# A nanobody against an Erythrobacteraceae c-type cytochrome

Target, the c-type cytochrome (possibly one domain of it): MKGLIAFAGLASLAAGTAYAVTPDDRVAAGQKVFEAKCALCHAKVGTGTMMLARRLGEADAMLANRKDLDPSYVEAVVRHGIGSMPAITRVEVSDEQLGQIAAYLTRNNPEEK

Starting nanobody, numbered sequentially along the chain: QVQLQESGGGLVQAGGSLRLSCTVSGRSFRFGTIGWFRQAAGKGREFVAAMEPAFGITYHTDSVKGRFTISKDSAKNTMYLQMNSLKPEDTAVYYCAHQPPLSNPRPPENYDNWGQGTQVTVSS

The two are predicted to dock like this:
Amino acid sequence: MKGLIAFAGLASLAAGTAYAVTPDDRVAAGQKVFEAKCALCHAKVGTGTMMLARRLGEADAMLANRKDLDPSYVEAVVRHGIGSMPAITRVEVSDEQLGQIAAYLTRNNPEEK
Amino acid sequence: QVQLQESGGGLVQAGGSLRLSCTVSGRSFRFGTIGWFRQAAGKGREFVAAMEPAFGITYHTDSVKGRFTISKDSAKNTMYLQMNSLKPEDTAVYYCAHQPPLSNPRPPENYDNWGQGTQVTVSS
Repeated sequence: MKGLIAFAGLASLAAGTAYAVTPDDRVAAGQKVFEAKCALCHAKVGTGTMMLARRLGEADAMLANRKDLDPSYVEAVVRHGIGSMPAITRVEVSDEQLGQIAAYLTRNNPEEK
Repeated sequence: QVQLQESGGGLVQAGGSLRLSCTVSGRSFRFGTIGWFRQAAGKGREFVAAMEPAFGITYHTDSVKGRFTISKDSAKNTMYLQMNSLKPEDTAVYYCAHQPPLSNPRPPENYDNWGQGTQVTVSS
């Protein structure tokens, strides 16, 4: 008399789907972070926009409309500050969020080879 | 490799005006800061003025404040130094130079690319 109780456990492999972040997704995320963290000073009626308009003229005052910013320079300026714009810490804006802001602010740049 | 070329130097009487131009190679114009320095005979290079062109932030040494104005034409990758009310002590070779972003724009040591210079002579 042999009683063998074999319980075959079904191992379910759940295949996780990897969600790829597209450039448009980064730009959209960057716009939201810019609006939340930057727009008090850099929206249409902010102090930052007013100071840029005095130095550069109205056409170049809205950062969100620029076509001539470099993404790594945007990141460096945000971290370091420039002129009367203070440095912004990683507690306030993470490195990922800063990359998203830079993607947003440079979205209108012409392509270069 | 950043390339810079000055023009507009010359001889002018005291009280007169000159405009210097500095043309900068491509992408370097929108990165960092472009500065003007001057070197009188037998002296070191002295900071005169600078601009960070992306955001229009300007710097001047005290002795030229109110007399010299720095401006840009981004379409031509060109920085200008308008020099008014010129004095004999403004006589020097004027250099434009480029530094990478976020350094102090006043020490000449912080600039890694230099133009050839243009002579400004102010007679009394």

All structures and binding effects here were inferred by computation rather than observed.

## CDR1 and the target's acidic residues

The first candidate, F31N, left predicted binding about the same. The binder's F31 had rested against target D70 and Y73, whereas asparagine reached only D70. An aromatic ring seemed dispensable here, and the starting design remained the current lead.

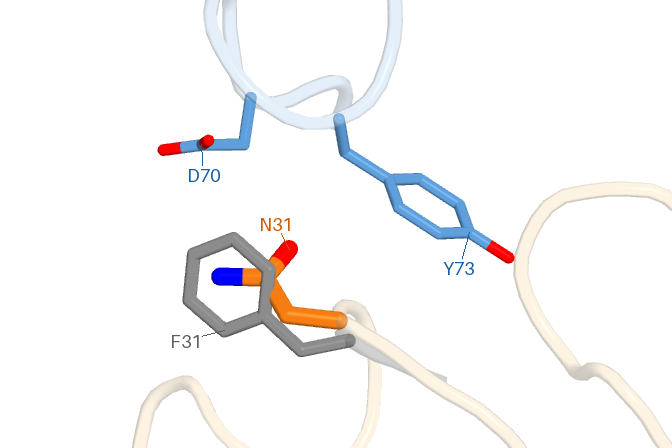
F31N beside target D70 and Y73, with the old side chain gray, the new one orange and target residues blue. These views use one predicted model apiece and draw its polar contacts as dashes; the text follows the consensus of the predictions, so the two can differ.

Consider R27F, which did not change modelled binding appreciably and was set aside. The binder's arginine had formed a salt bridge with target E112, while phenylalanine found no lasting partner. That charge pair probably contributed little.

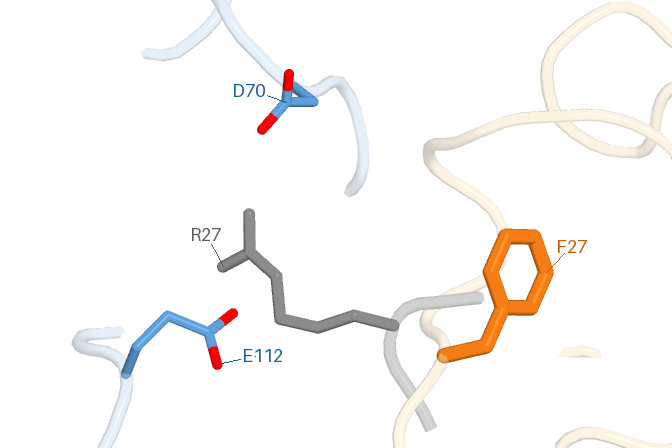
R27F with target D70 and E112.

## CDR3 and the target helix

Introducing P101V gave an improvement in predicted binding, and this candidate became the current lead. Proline had touched target Y73, but valine made no persistent contact. Next door, the binder's L102 gained target Y73 and lost H80. The contacts did not explain the gain, though removing proline's backbone constraint may have let the loop settle differently.

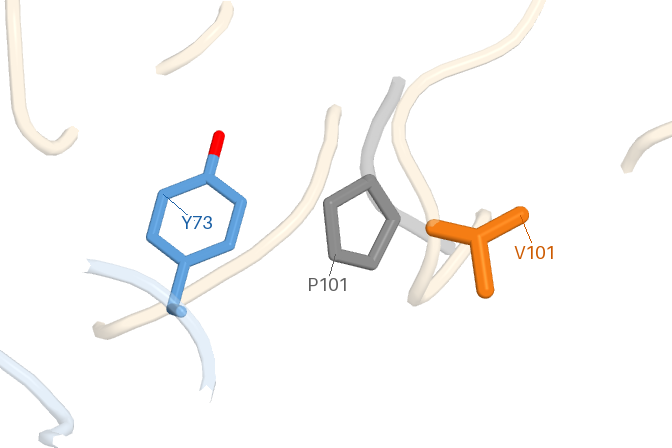
P101V near target Y73.

The expected effect of L102P on affinity was negligible, so leucine stayed. Proline kept leucine's contacts with target Y73, A76 and V77 and added H80. Either nonpolar side chain apparently suited this largely hydrophobic helix face.

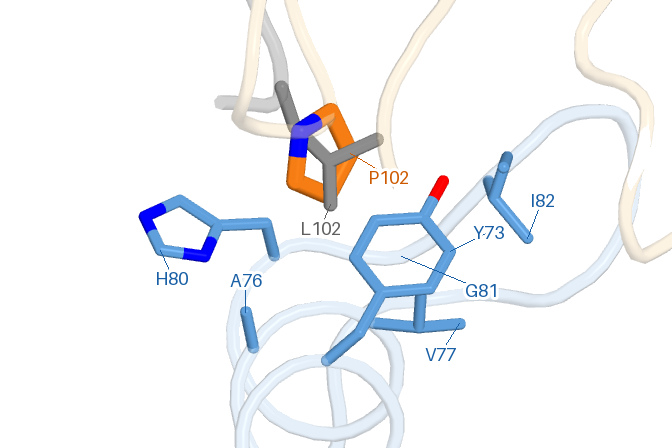
L102P with target Y73, A76, V77, H80, G81 and I82.

## Around target Y73 and I82

For binding to the target, F31T+I57L was predicted to be beneficial, and both substitutions entered the current lead. By then the binder's F31 touched only target Y73, whereas threonine met D70 too. Leucine kept isoleucine's contacts with target R55 and I82 and extended to G83. Binder G32 gained a backbone hydrogen bond to target Y73, while binder L102 lost target A76. A closer fit was plausible, but neither substitution could be credited alone.

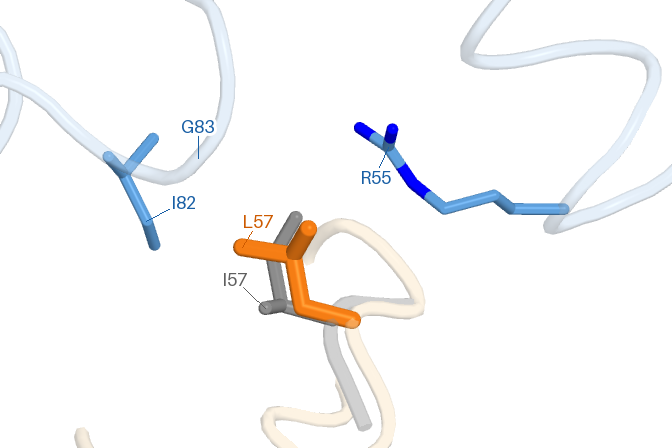
I57L with target R55, I82 and G83.

With E52W+A54Q, predicted binding fell sharply, and the pair was discarded. The binder's E52 had hydrogen-bonded to target Y73 and lain against Y73 and I82. Binder A54 had touched that same tyrosine and made a backbone hydrogen bond to target R66. The candidate could not be docked reliably, so its contacts were unknown. Added bulk or the loss of glutamate's hydrogen bond might have been responsible.

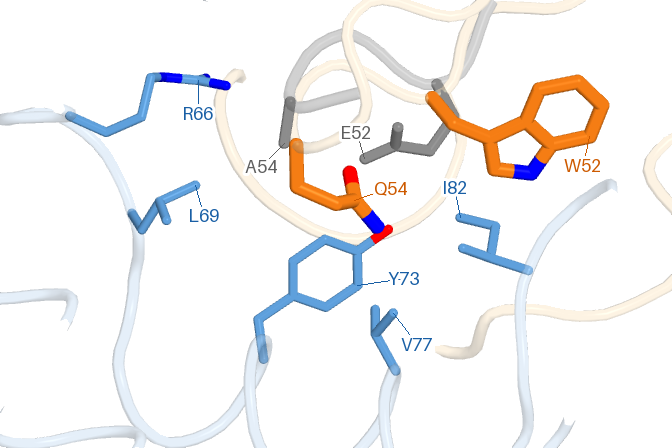
E52W+A54Q laid onto the earlier design's pose, with target R66, L69, Y73, V77 and I82.

Next came T31I+L102V, which helped modelled binding and became the current lead. Isoleucine met target D70 and Y73, as threonine had, but offered the tyrosine ring a more hydrophobic surface. Valine retained leucine's contacts with target Y73, V77 and H80 and added I82. Binder G32 lost its backbone hydrogen bond to target Y73. Better nonpolar packing may have outweighed that loss, though this candidate alone could not show which substitution mattered.

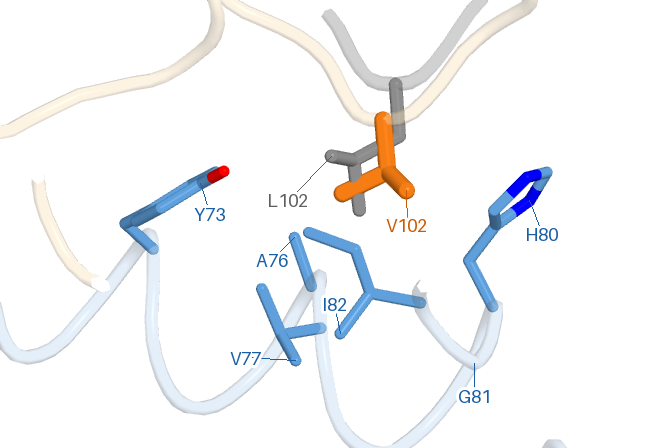
L102V with target Y73, A76, V77, H80, G81 and I82.

Introducing G32V brought a steep decline in predicted binding, so glycine stayed. Glycine had only grazed target Y73, whereas valine pressed against it. Binder R30 and F55 gained target D70 and I82, respectively, but binder I31 lost target D70, and binder V102 lost target V77 and H80. The binder's K72 also came near the target's R66, bringing positive charges together. The added side chain probably shifted the whole fit.

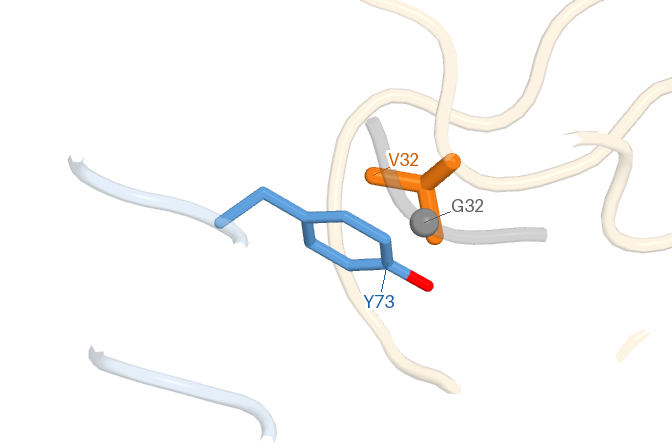
G32V beside target Y73.

The expected effect of V102L on affinity was essentially nil, and valine was retained. Both residues touched target Y73, V77, H80 and I82, and with leucine the hydrogen bond from binder G32's backbone to target Y73 returned. Since undoing the change at position 102 cost little, T31I was the likelier source of the earlier paired gain.

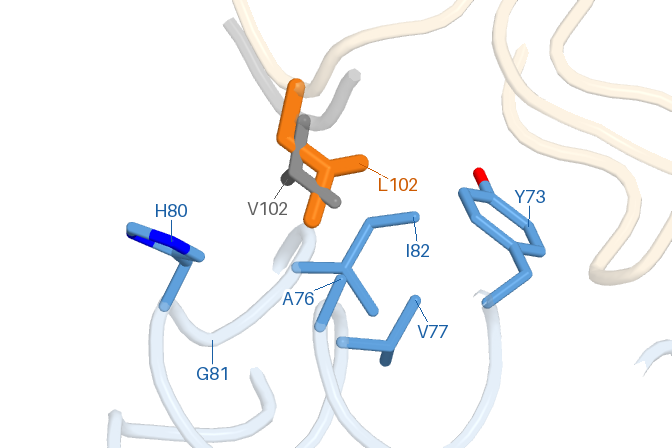
V102L with target Y73, A76, V77, H80, G81 and I82.

## CDR2 and the loops beside it

For binding to the target, F55Y was predicted to be strongly detrimental, and it was dropped. The binder's F55 had nestled among target L52, L63, L69, Y73 and V77, with its backbone hydrogen-bonded to R55. With tyrosine, no dependable binding arrangement emerged. Burying a hydroxyl costs energy unless it finds a partner, and this hydrophobic pocket may have offered neither a partner nor the space.

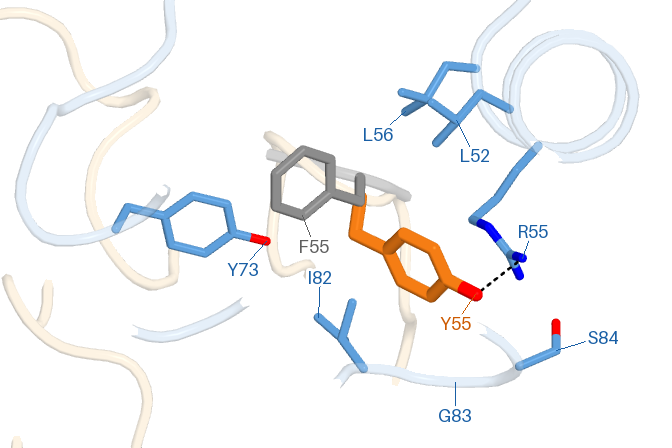
F55Y with target L52, R55, L56, Y73, I82, G83 and S84.

With L57A, computed binding decreased, so the current lead kept leucine. Leucine had spanned target R55, I82 and G83, while alanine reached only I82. A methyl group was presumably too short to cover both the loop and the nonpolar stem of the arginine.

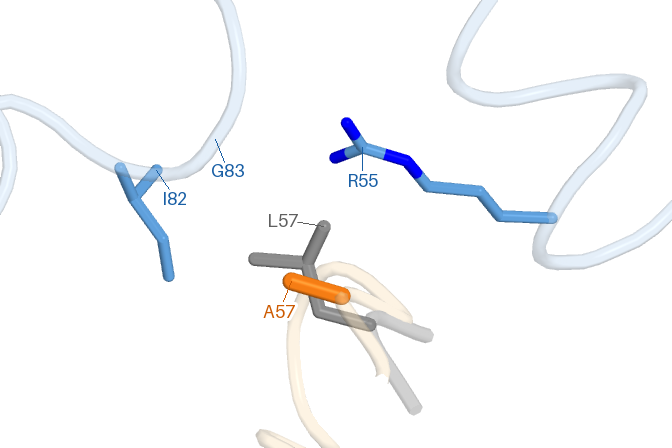
L57A with target R55, I82 and G83.

Consider E52V+V102Y, which hurt predicted binding badly and was not kept. No trustworthy complex was obtained. Valine could not supply the hydrogen bond from binder E52 to target Y73, and tyrosine may have been too large for the spot beside target V77, H80 and I82. Both candidates that replaced E52 had fared poorly, but each carried a second substitution, leaving the cause uncertain.

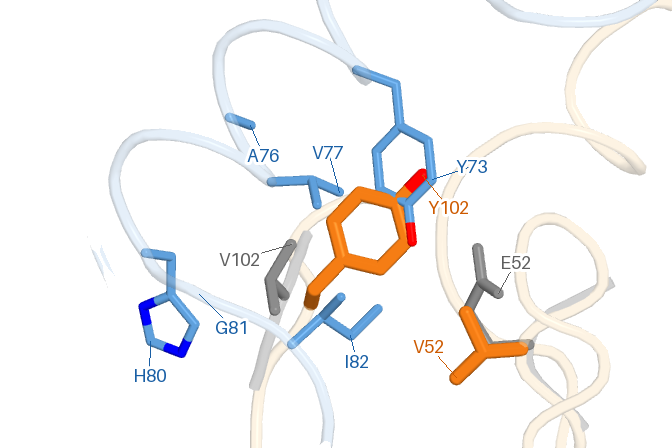
E52V+V102Y laid onto the earlier design's pose, with target Y73, A76, V77, H80, G81 and I82.

## The rim and the hydrophobic pocket

Introducing R27T produced no real shift in predicted binding, and arginine stayed. In the current lead, binder R27 paired with target D70 instead of E112, whereas threonine made no stable contact. As with R27F, the salt bridge appeared expendable, perhaps because water competes well for charges at an interface's edge.

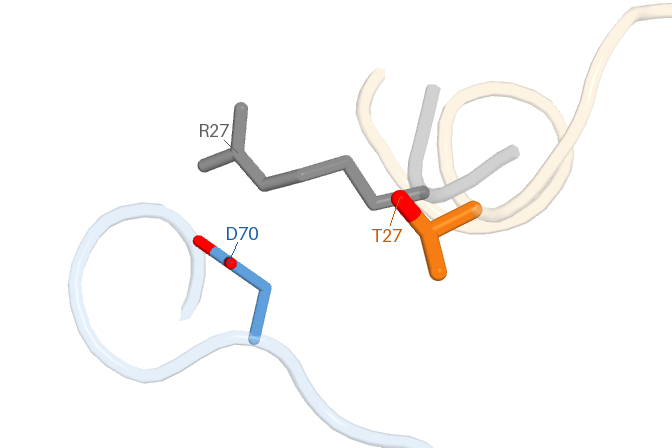
R27T near target D70.

The expected effect of G32V+L57W on affinity was severely detrimental, and neither substitution was adopted. Valine again leaned on target Y73, while tryptophan kept leucine's contacts with target R55, I82 and G83. Binder I31 lost target D70 and Y73, and binder R27 lost its salt bridge, although binder R30 gained target D70. G32V alone had produced a large predicted loss, so tryptophan need not have been at fault.

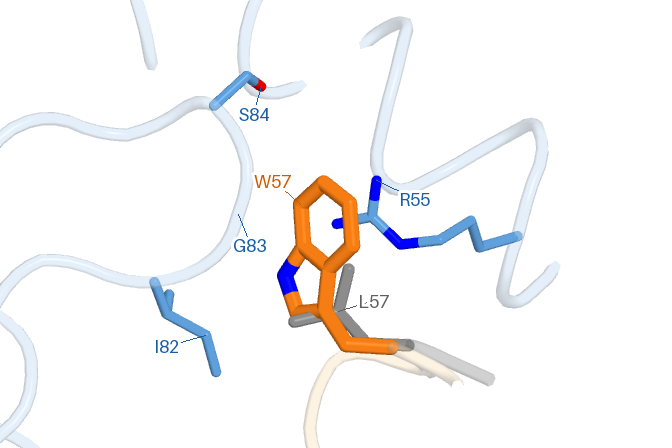
L57W with target R55, I82, G83 and S84.

For binding to the target, R30L+L57Y was predicted to be roughly neutral, leaving the current lead unchanged. Leucine lay against target D68 as arginine had. Tyrosine preserved the packing at binder position 57 and added hydrogen bonds to target R55 and the backbone of I82, while binder R27 lost its salt bridge to target D70. The new bonds may have merely repaid the cost of displacing water, or the two substitutions may have offset each other.

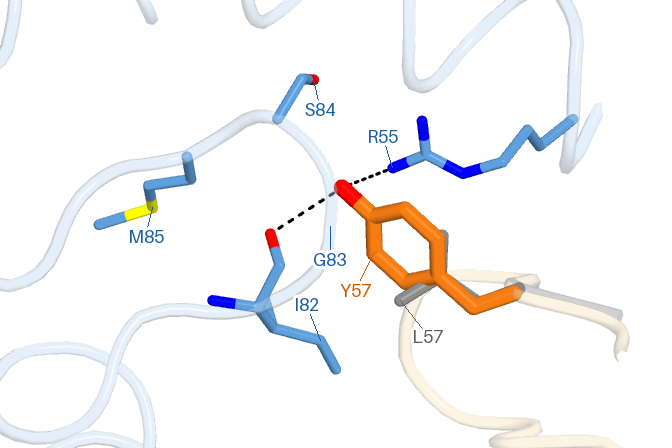
L57Y with target R55, I82, G83, S84 and M85.

With F55A+V102L, modelled binding dropped greatly, and the candidate was rejected. Its placement on the target was too uncertain to assign contacts. Because V102L alone had been about neutral, F55A was the probable cause. Alanine would have left the hydrophobic pocket lined by target L52, L63, L69, Y73 and V77 largely empty.

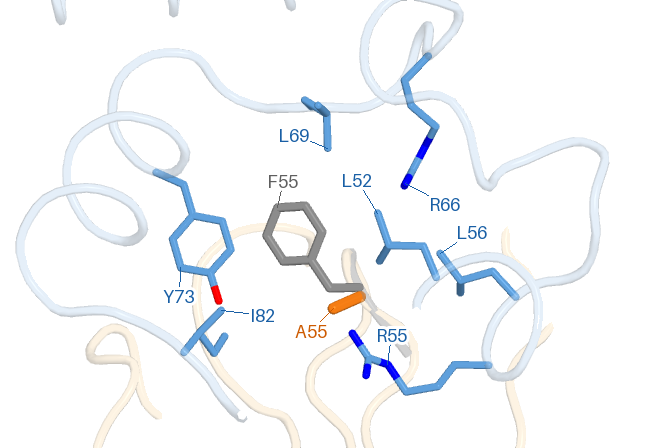
F55A laid onto the earlier design's pose, with target L52, R55, L56, R66, L69, Y73 and I82.

Now take A54L, which hurt predicted binding and was not carried forward. Leucine kept the backbone hydrogen bond to target R66 and added contacts with D68, L69 and Y73. However, the neighbouring binder F55 lost target L63 and Y73. The larger side chain seemed to gain its own contacts by unseating a more valuable residue.

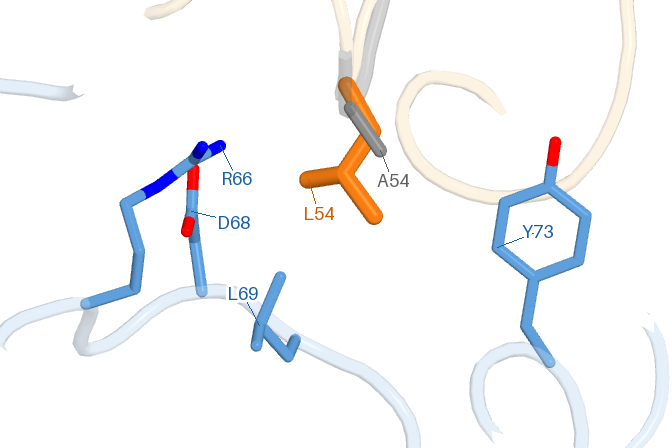
A54L with target R66, D68, L69 and Y73.

## What this target wants from a binder

The best design combined F31I+I57L+P101V+L102V. Its interface was modelled with confidence, and its predicted binding was far better than that of the starting nanobody.

Final sequence: QVQLQESGGGLVQAGGSLRLSCTVSGRSFRIGTIGWFRQAAGKGREFVAAMEPAFGLTYHTDSVKGRFTISKDSAKNTMYLQMNSLKPEDTAVYYCAHQPVVSNPRPPENYDNWGQGTQVTVSS

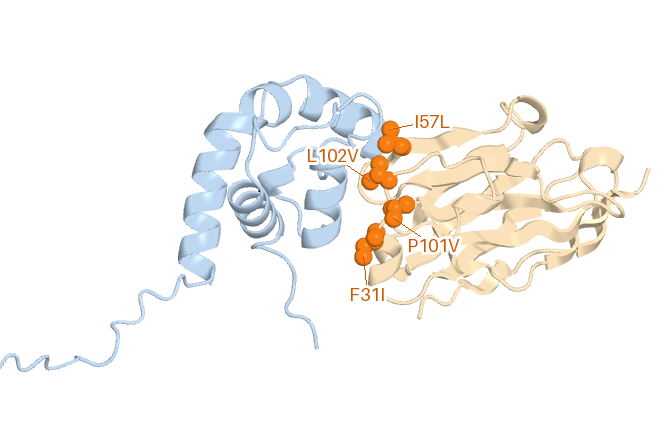
The final complex, with the target pale blue, the binder pale orange and side chains that differ from the start as orange spheres.

The predictions favored a hydrophobic interface organized around target Y73. At its core they called for phenylalanine at binder position 55, filling the pocket of target L52, L63, L69, Y73 and V77. They also supported keeping binder E52, hydrogen-bonded to target Y73, although its role was never tested alone.

Around that core, they favored isoleucine at binder position 31 against target D70 and Y73, and a side chain long enough at 57, such as leucine, to span target R55, I82 and G83. In CDR3, valine was preferred to proline at 101, while 102 accepted modest nonpolar residues (valine, leucine or proline) against the target helix. The salt bridge from binder R27 appeared optional.

The predictions argued against adding a hydroxyl at binder position 55, trimming 55 or 57 to alanine, and enlarging G32 or A54. At those last two positions, small residues seemed to leave room for their neighbours to sit properly on the target.